The binder covered a largely helical, hydrophobic patch, rich in aromatic and leucine side chains, on a glycosyl transferase family 1 domain-containing protein from the Patescibacteria group. It was a 64-residue minibinder that met this surface with two helices and the loop between them. Nothing was measured at the bench, so every structure and outcome here is a computed prediction.

Target sequence: MSESQKKLVLIITPHINGGPWQWGADLVFNLNETKEFKAKHIFTLKDKLLSLFEFKLGLIHTTNPLAFSFLMKPLILTIHGKIHGNSWKFFYWLCCCRASAITVPSEFLKNLLNIKNAIVIPNAINISNFDEVEPEERGFFNILTVTKFWFPDKTRGLFELAQLIFNLAKDFDKRINWRIVGYGPLLEDVKKSVMLLERPKNLSLQWFGQDIPKKYFSDSDIFAYFSYEDNMPIALMEAMASGLPVVTNEVGAVAEIIDSGNDGFVVQNSQDYQNILLKLMNDFELRKNTGSAARKKIKEKFSWETVFSKWLELYNKFI

Starting binder: SEAETKKEMNLILILMLEAYLDNPTYKLSKKIIEKSLAFMKKHEKYMDDDQKERYKEIKKRLAQ

A model of the two together, with the target as the first chain:
């Protein structure tokens, strides 16, 4: 079809520096590869206001319930996380009442929000952006954690993980390097709490702040995660895409991503967490096989190649 | 900011209710109307002068 015959889709997300922005950018890229659609990524106030005057517009797809255009055009609302604040809950409810379709990335979030007519379309990874890690038997062991320090549930989770790793390291005969990537207003608080713990002599702890997580995957042996609140942790999925074995507590939708014991480990308590970490640290073939299965899972179930067809099917209902 | 967010939220509700009042084919449930009025009453302090005038007219028209 000629470009003049393509339907215009506006993809509305928050500003740069977030998973939802990257999700929107990837979705726009995939839409612009089709014959049916032309897409525009909207994330500034100016562009949101200008969307009210698009005469060739076929569809609005928004993560923001304040999209003015939902009064006049088919509207898809995507909700990526828990909704905080009564004003926002009202506007999400209003948008849900007016939307042509509602999507969420997981059954966990669908149930948490109690939105019966929501369609589950998972978050997706651009697998080509993540080189497969070459597993190595090192003279030392590298553990990677990637998280954000914006909410107490993440800082409490990191402190729990510190207790687990510090305790494990006391009985481990090789050096352990624990690398932590992440930033937020609560970072210094959690650093202070972790510094009060007695750090074993064979453990090195490094805080890298705000950085690009994929820089750390190739040099890592295990990705370790612990949080008291989440939905679909993107950094965990990126670690899987890179072929890293992952260990996590059961939080949010991780059990929808990981088949525990096969392509990663979802643990139920602190003792099991320590036992699984130790098992992975002492078993190179288990790390290798778990990591390989993790990458296969992402490629087959959570890649843009696989997931985009679900979006295309949904969009075609509204042209 | 909180004030800018509430101002935008009020504007959206004003636009929605005006569309309802101006267009006979545009439907809103009684519940949506009631909750929208309750929100705007609670956040009236964040309205500019134009919004306050439009809100007053909306209430008058809905009472008819």
């Amino acid at each position: 079809m000629s470009e003049s015959q393509k339907k215009l889709v506006l993809i509305i997300t928050p500003h740069i520096n977030g998973g939802p922005w990257q999700w929107g950018a990837d979705l726009v890229f995939n839409l612009n590869e089709t014959k049916e659609f032309k897409a525009k990524h909207i994330f500034t106030l100016k562009d949101k206001l200008l969307s009210l005057f698009e005469f060739k517009l076929g569809l609005i797809h928004t993560t923001n319930p304040l999209a003015f255009s939902f009064l006049m055009k088919p509207l898809i609302l995507t909700i990526h996380g828990k909704i905080h604040g009564n004003s926002w809950k009202f506007f999400y409810w209003l948008c849900c009442c007016r939307a042509s379709a509602i999507t969420v990335p997981s059954e966990f979030l669908k149930n948490l929000l109690n939105i019966k007519n929501a369609i589950v379309i998972p978050n997706a990874i651009n697998i080509s952006n993540f080189d497969e890690v070459e597993p190595e038997e090192r003279g030392f062991f590298n553990i990677l954690t990637v998280t954000k320090f914006w909410f107490p549930d993440k800082t409490r989770g990191l402190f729990e993980l510190a207790q687990l790793i510090f305790n494990l390291a006391k009985d481990f005969d090789k050096r352990i390097n624990w690398r932590i990537v992440g930033y937020g207003p609560l970072l210094e608080d959690v650093k202070k709490s972790v510094m009060l713990l007695e750090r074993p002599k064979n453990l090195s702890l490094q805080w890298f702040g705000q950085d690009i997580p994929k820089k750390y995957f190739s040099d890592s042996d295990i990705f370790a995660y612990f949080s008291y609140e989440d939905n679909m942790p993107i950094a965990l999925m990126e670690a899987m895409a890179s072929g890293l074995p992952v260990v996590t507590n059961e939080v949010g939708a991780v059990a929808e991503i990981i088949d525990s014991g096969n392509d990663g480990f979802v643990v139920q308590n602190s003792q099991d967490y320590q036992n699984i970490l130790l098992k992975l640290m002492n078993d190179f073939e288990l790390r290798k096989n778990t990591g390989s299965a993790a990458r296969k899972k992402i490629k087959e179930k959570f890649s843009w190649e696989t997931v985009f067809s679900k979006w295309l099917e949904l969009y075609n209902k509204f042209i | 900011s909180e004030a800018e967010t509430k101002k935008e939220m009020n504007l959206i509700l004003i636009l929605m209710l005006e569309a309802y009042l101006d267009n006979p084919t545009y439907k809103l449930s009684k519940k949506i109307i009631e909750k929208s009025l309750a929100f705007m009453k609670k956040h009236e302090k964040y309205m500019d002068d134009d919004q306050k005038e439009r809100y007053k007219e909306i209430k008058k028209r809905l009472a008819q």

Each step mutated the running best, which at first was the starting binder.

## Step 1: I32F

Once I32F was introduced, the predicted interaction weakened sharply. Binder I32, on helix 2, had rested against target W93 and L94, whereas the mutant could not be placed reliably. A rigid aromatic ring may have been too bulky for that space, and the mutation was dropped.

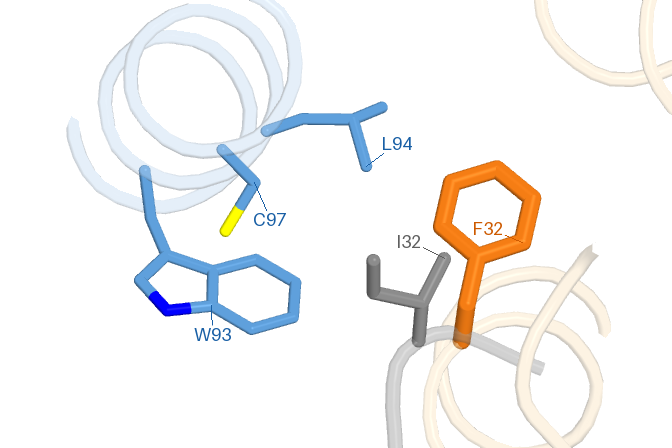
I32F, with the old side chain in gray, the new one in orange, and target W93, L94 and C97 in blue. Only one of the repeated predictions is pictured each time, with dashes for its possible hydrogen bonds; some don't hold up in repeat predictions, and the text doesn't count them.

## Step 2: I12S and F39A

When I12S and F39A went in together, the modelled complex was weaker, so neither was kept. On binder helix 1, I12 had contacted target L66, F68 and F91. Serine retained F68 and hydrogen-bonded to the L66 backbone, but lost F91. On helix 2, F39 had spanned target S87, F90 and F91, while alanine reached only F90.

Binder M9 also lost target S87, and binder L13 lost target F90. Reduced hydrophobic packing is a plausible cause, though the cost cannot be assigned to either mutation alone.

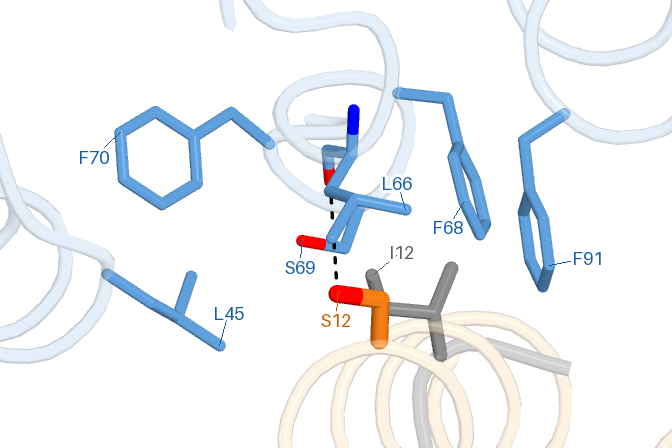
I12S among target L45, L66, F68, S69, F70 and F91.

## Step 3: S36W

S36W likely made this a far looser binder than the running best. Binder S36, on helix 2, had only grazed target F90, and with tryptophan there, no dependable binding pose emerged. Light contact need not mean spare room: the small serine may have let the helix sit close to the target.

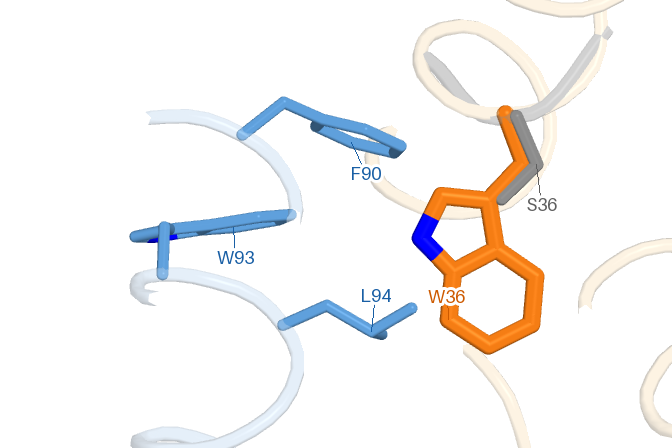
S36W laid onto the earlier design's pose, beside target F90, W93 and L94.

## Step 4: L13A

The binder bearing L13A was predicted to engage the target much less tightly than the running best. L13 had reached from helix 1 to target F90 and F91, and the alanine variant had no convincing docked position. Trimming the leucine probably removed important nonpolar cover from those rings.

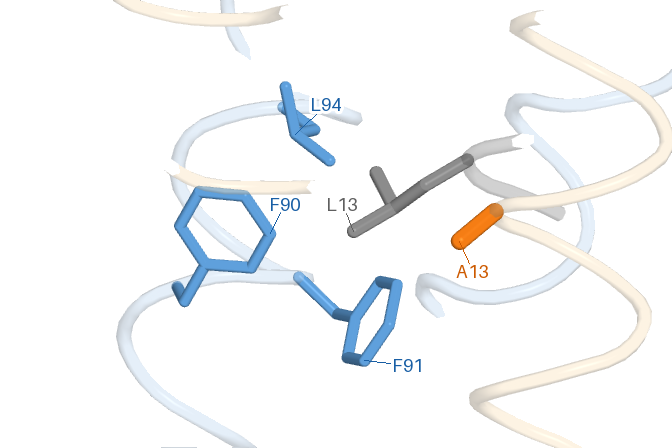
L13A near target F90, F91 and L94.

## Step 5: Y26F and I32L

Once Y26F and I32L were introduced, the computed interaction fell off steeply. Y26, in the binder's loop, had lain against target L71 and R98 and hydrogen-bonded to R98, while binder I32 had met target W93 and L94.

The new pose was too uncertain to interpret. Losing the tyrosine hydroxyl, moving the branch point at position 32, or both could have been responsible. The starting binder remained the running best.

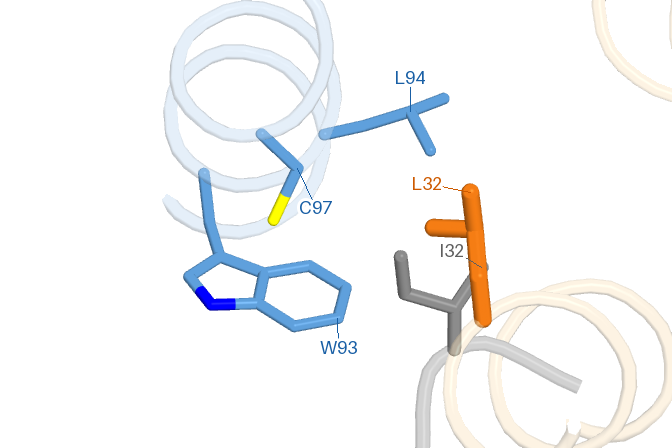
I32L beside target W93, L94 and C97.

## Step 6: L15I and K35R

When L15I and K35R were introduced, the predicted complex was tighter, and this became the running best. On helix 1, L15 had packed against target F68, which isoleucine only brushed. On helix 2, arginine lay against target F90 and W93, as lysine had.

Arginine's flat, charged guanidinium group generally suits aromatic faces, but these contacts do not clearly explain the gain, and neither mutation was tested alone.

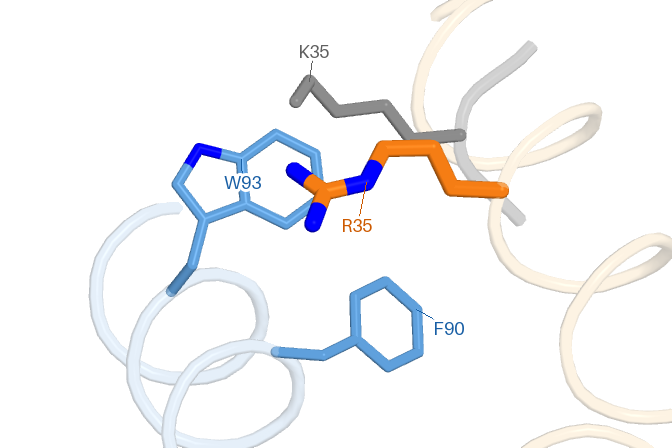
K35R alongside target F90 and W93.

## Step 7: F39V

F39V likely left the binder much looser than the running best, and it was discarded. Binder F39 had covered target S87, F90 and F91, but the valine variant yielded no trustworthy complex. Valine was presumably too short to replace the ring, and its branching near the backbone is also less favorable in a helix.

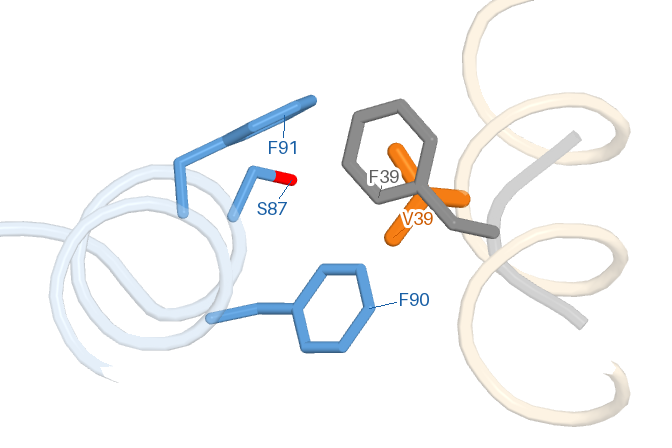
F39V facing target S87, F90 and F91.

## Step 8: M16R

The binder bearing M16R was expected to hold the target far less tightly than the running best. M16, on helix 1, had touched target L94. Arginine met target F70 instead, and binder I12 lost target L66. A charge was probably hard to accommodate in such oily surroundings, and methionine stayed.

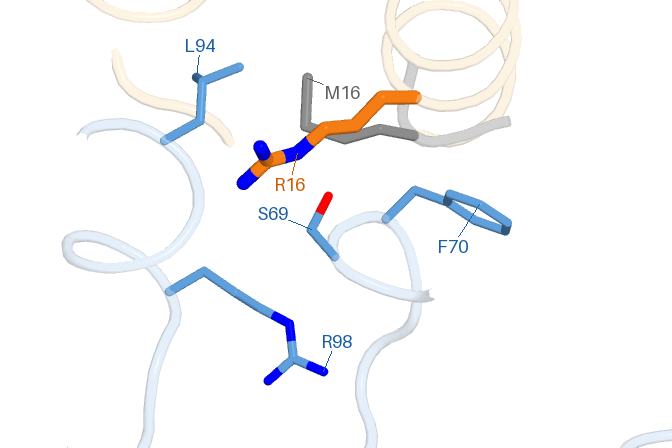
M16R with target S69, F70, L94 and R98.

## Step 9: I12A

Once I12A was introduced, the modelled interaction strengthened, and the mutation was carried forward. In the running best, binder I12 had contacted target L66, F68, F70 and F91. Alanine kept only L66 and F68, but its neighbors gained: binder L13 and M16 now reached target F68, and binder I15 met target S69.

The smaller side chain may have let helix 1 settle closer. The serine in step 2 was small too, but it was polar, less suited to a helix, and accompanied by F39A.

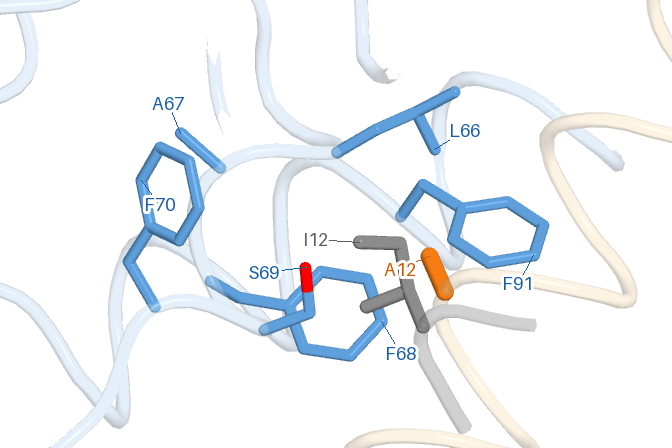
I12A among target L66, A67, F68, S69, F70 and F91.

## Step 10: H43Y

When H43Y was introduced, predicted binding was essentially no different, so the running best stood. Histidine and tyrosine alike only skimmed target S87 from helix 2, suggesting a position at the margin of the interface. Binder A19 lost its contact with target L71 at no evident cost.

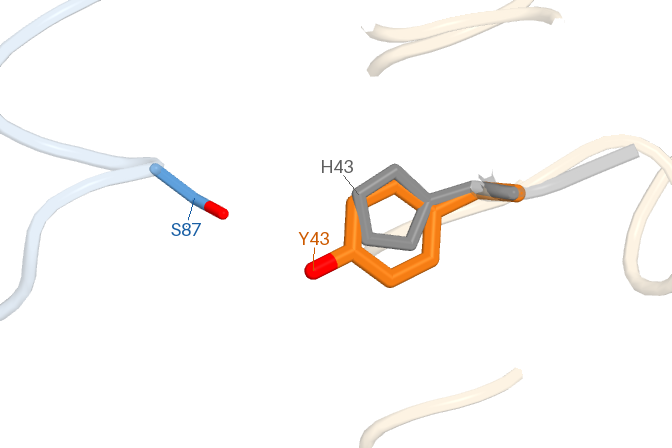
H43Y near target S87.

## Step 11: I32E

I32E likely made the binder tighter, and this variant took over as the running best. Glutamate preserved isoleucine's packing against target W93 and L94, added C97, and formed a salt bridge with target R98. In the binder's loop, the K27 backbone gained a hydrogen bond to that arginine and L28 settled against it. Binder I15 also reached target L71.

Glutamate seemed to suit this boundary, with its methylene groups lying on the hydrophobic patch and its carboxylate meeting the positive charge at the rim.

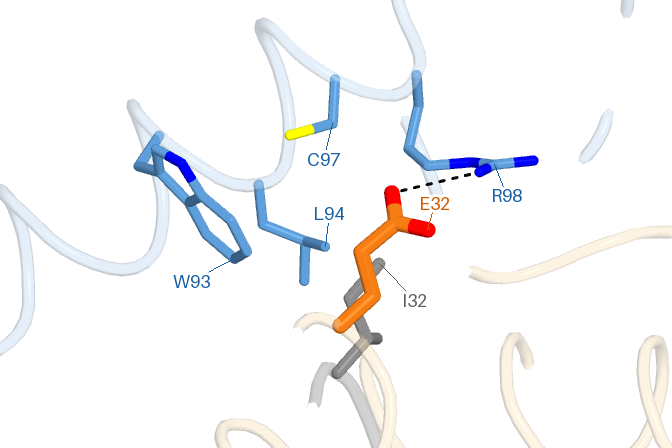
I32E beside target W93, L94, C97 and R98.

## Step 12: A19V and F39I

The binder bearing A19V and F39I was predicted to engage the target far less tightly than the running best. On helix 1, valine touched target L71 just as alanine had. Isoleucine at 39 retained target F90 but gave up S87 and F91.

Binder L13, I15 and L28 lost target F90, L71 and R98, respectively, and a new salt bridge from binder E8 to target K48 evidently did not compensate. Harm from losing the ring would fit step 7, although A19V may have contributed. Neither mutation was kept.

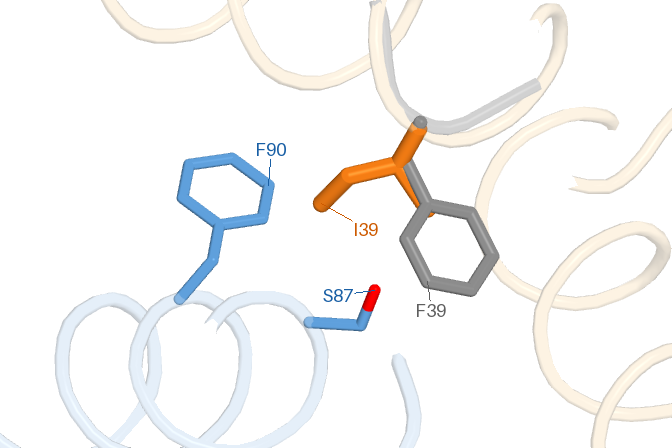
F39I near target S87 and F90, with the old binder laid onto the new pose.

## Step 13: E32D

Once E32D was introduced, the computed interaction weakened. Aspartate hydrogen-bonded to target W93 and still touched L94, but lacked glutamate's contact with C97 and salt bridge to R98. Binder M9, L13 and I15 also lost target S87, F90 and L71, respectively. The charge was unchanged, so the shorter reach was the likely problem.

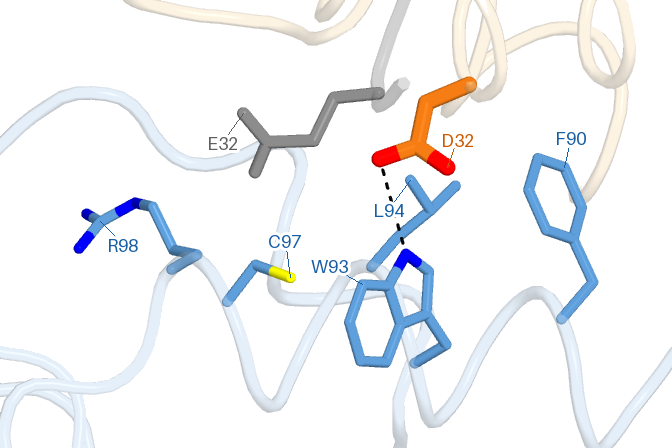
E32D with target F90, W93, L94, C97 and R98.

## Step 14: E32S

When E32S was introduced, the modelled complex was much weaker than with the running best, which still carried glutamate. Serine touched only target W93. The salt bridge disappeared, binder K27 and L28 both let go of target R98, and binder I15 lost target L71. Aspartate had preserved those loop contacts, which may explain its milder penalty.

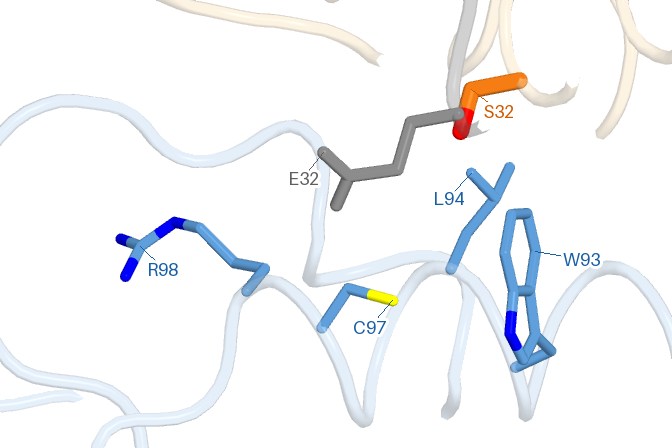
E32S beside target W93, L94, C97 and R98.

## The resulting design and what the target favored

The best design overall came from step 11. It carried I12A, L15I, I32E and K35R, and was predicted to bind far better than the starting binder.

Final binder: SEAETKKEMNLALIIMLEAYLDNPTYKLSKKEIERSLAFMKKHEKYMDDDQKERYKEIKKRLAQ

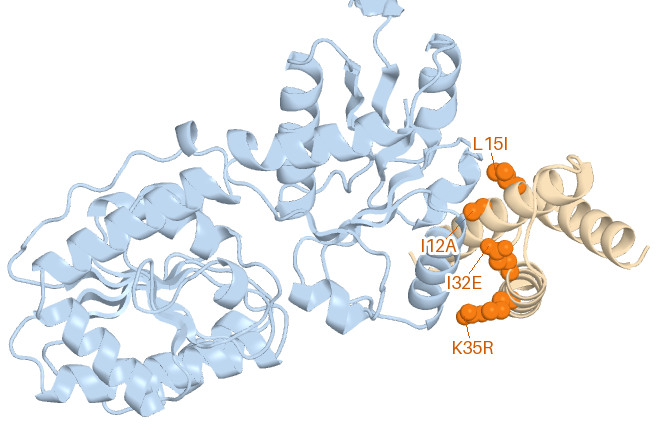
The final complex, with the target in pale blue, the binder in pale orange, and side chains that differ from the start as orange spheres.

The predictions favored a hydrophobic center, with binder M9, L13, M16 and F39 covering target L66, F68, F90, F91 and L94. Leucine at 13, methionine at 16 and phenylalanine at 39 outperformed their replacements, while position 12 did better with a small alanine. At the rim, they favored glutamate at 32, long enough to lie across target W93 and L94 and still pair with R98. Binder I15 and R35 were supported only as a pair.

The changes to avoid, by the same predictions, were shrinking binder positions 13 or 39, putting arginine at 16, forcing a large aromatic into 32 or 36, and shortening the glutamate that reached target R98.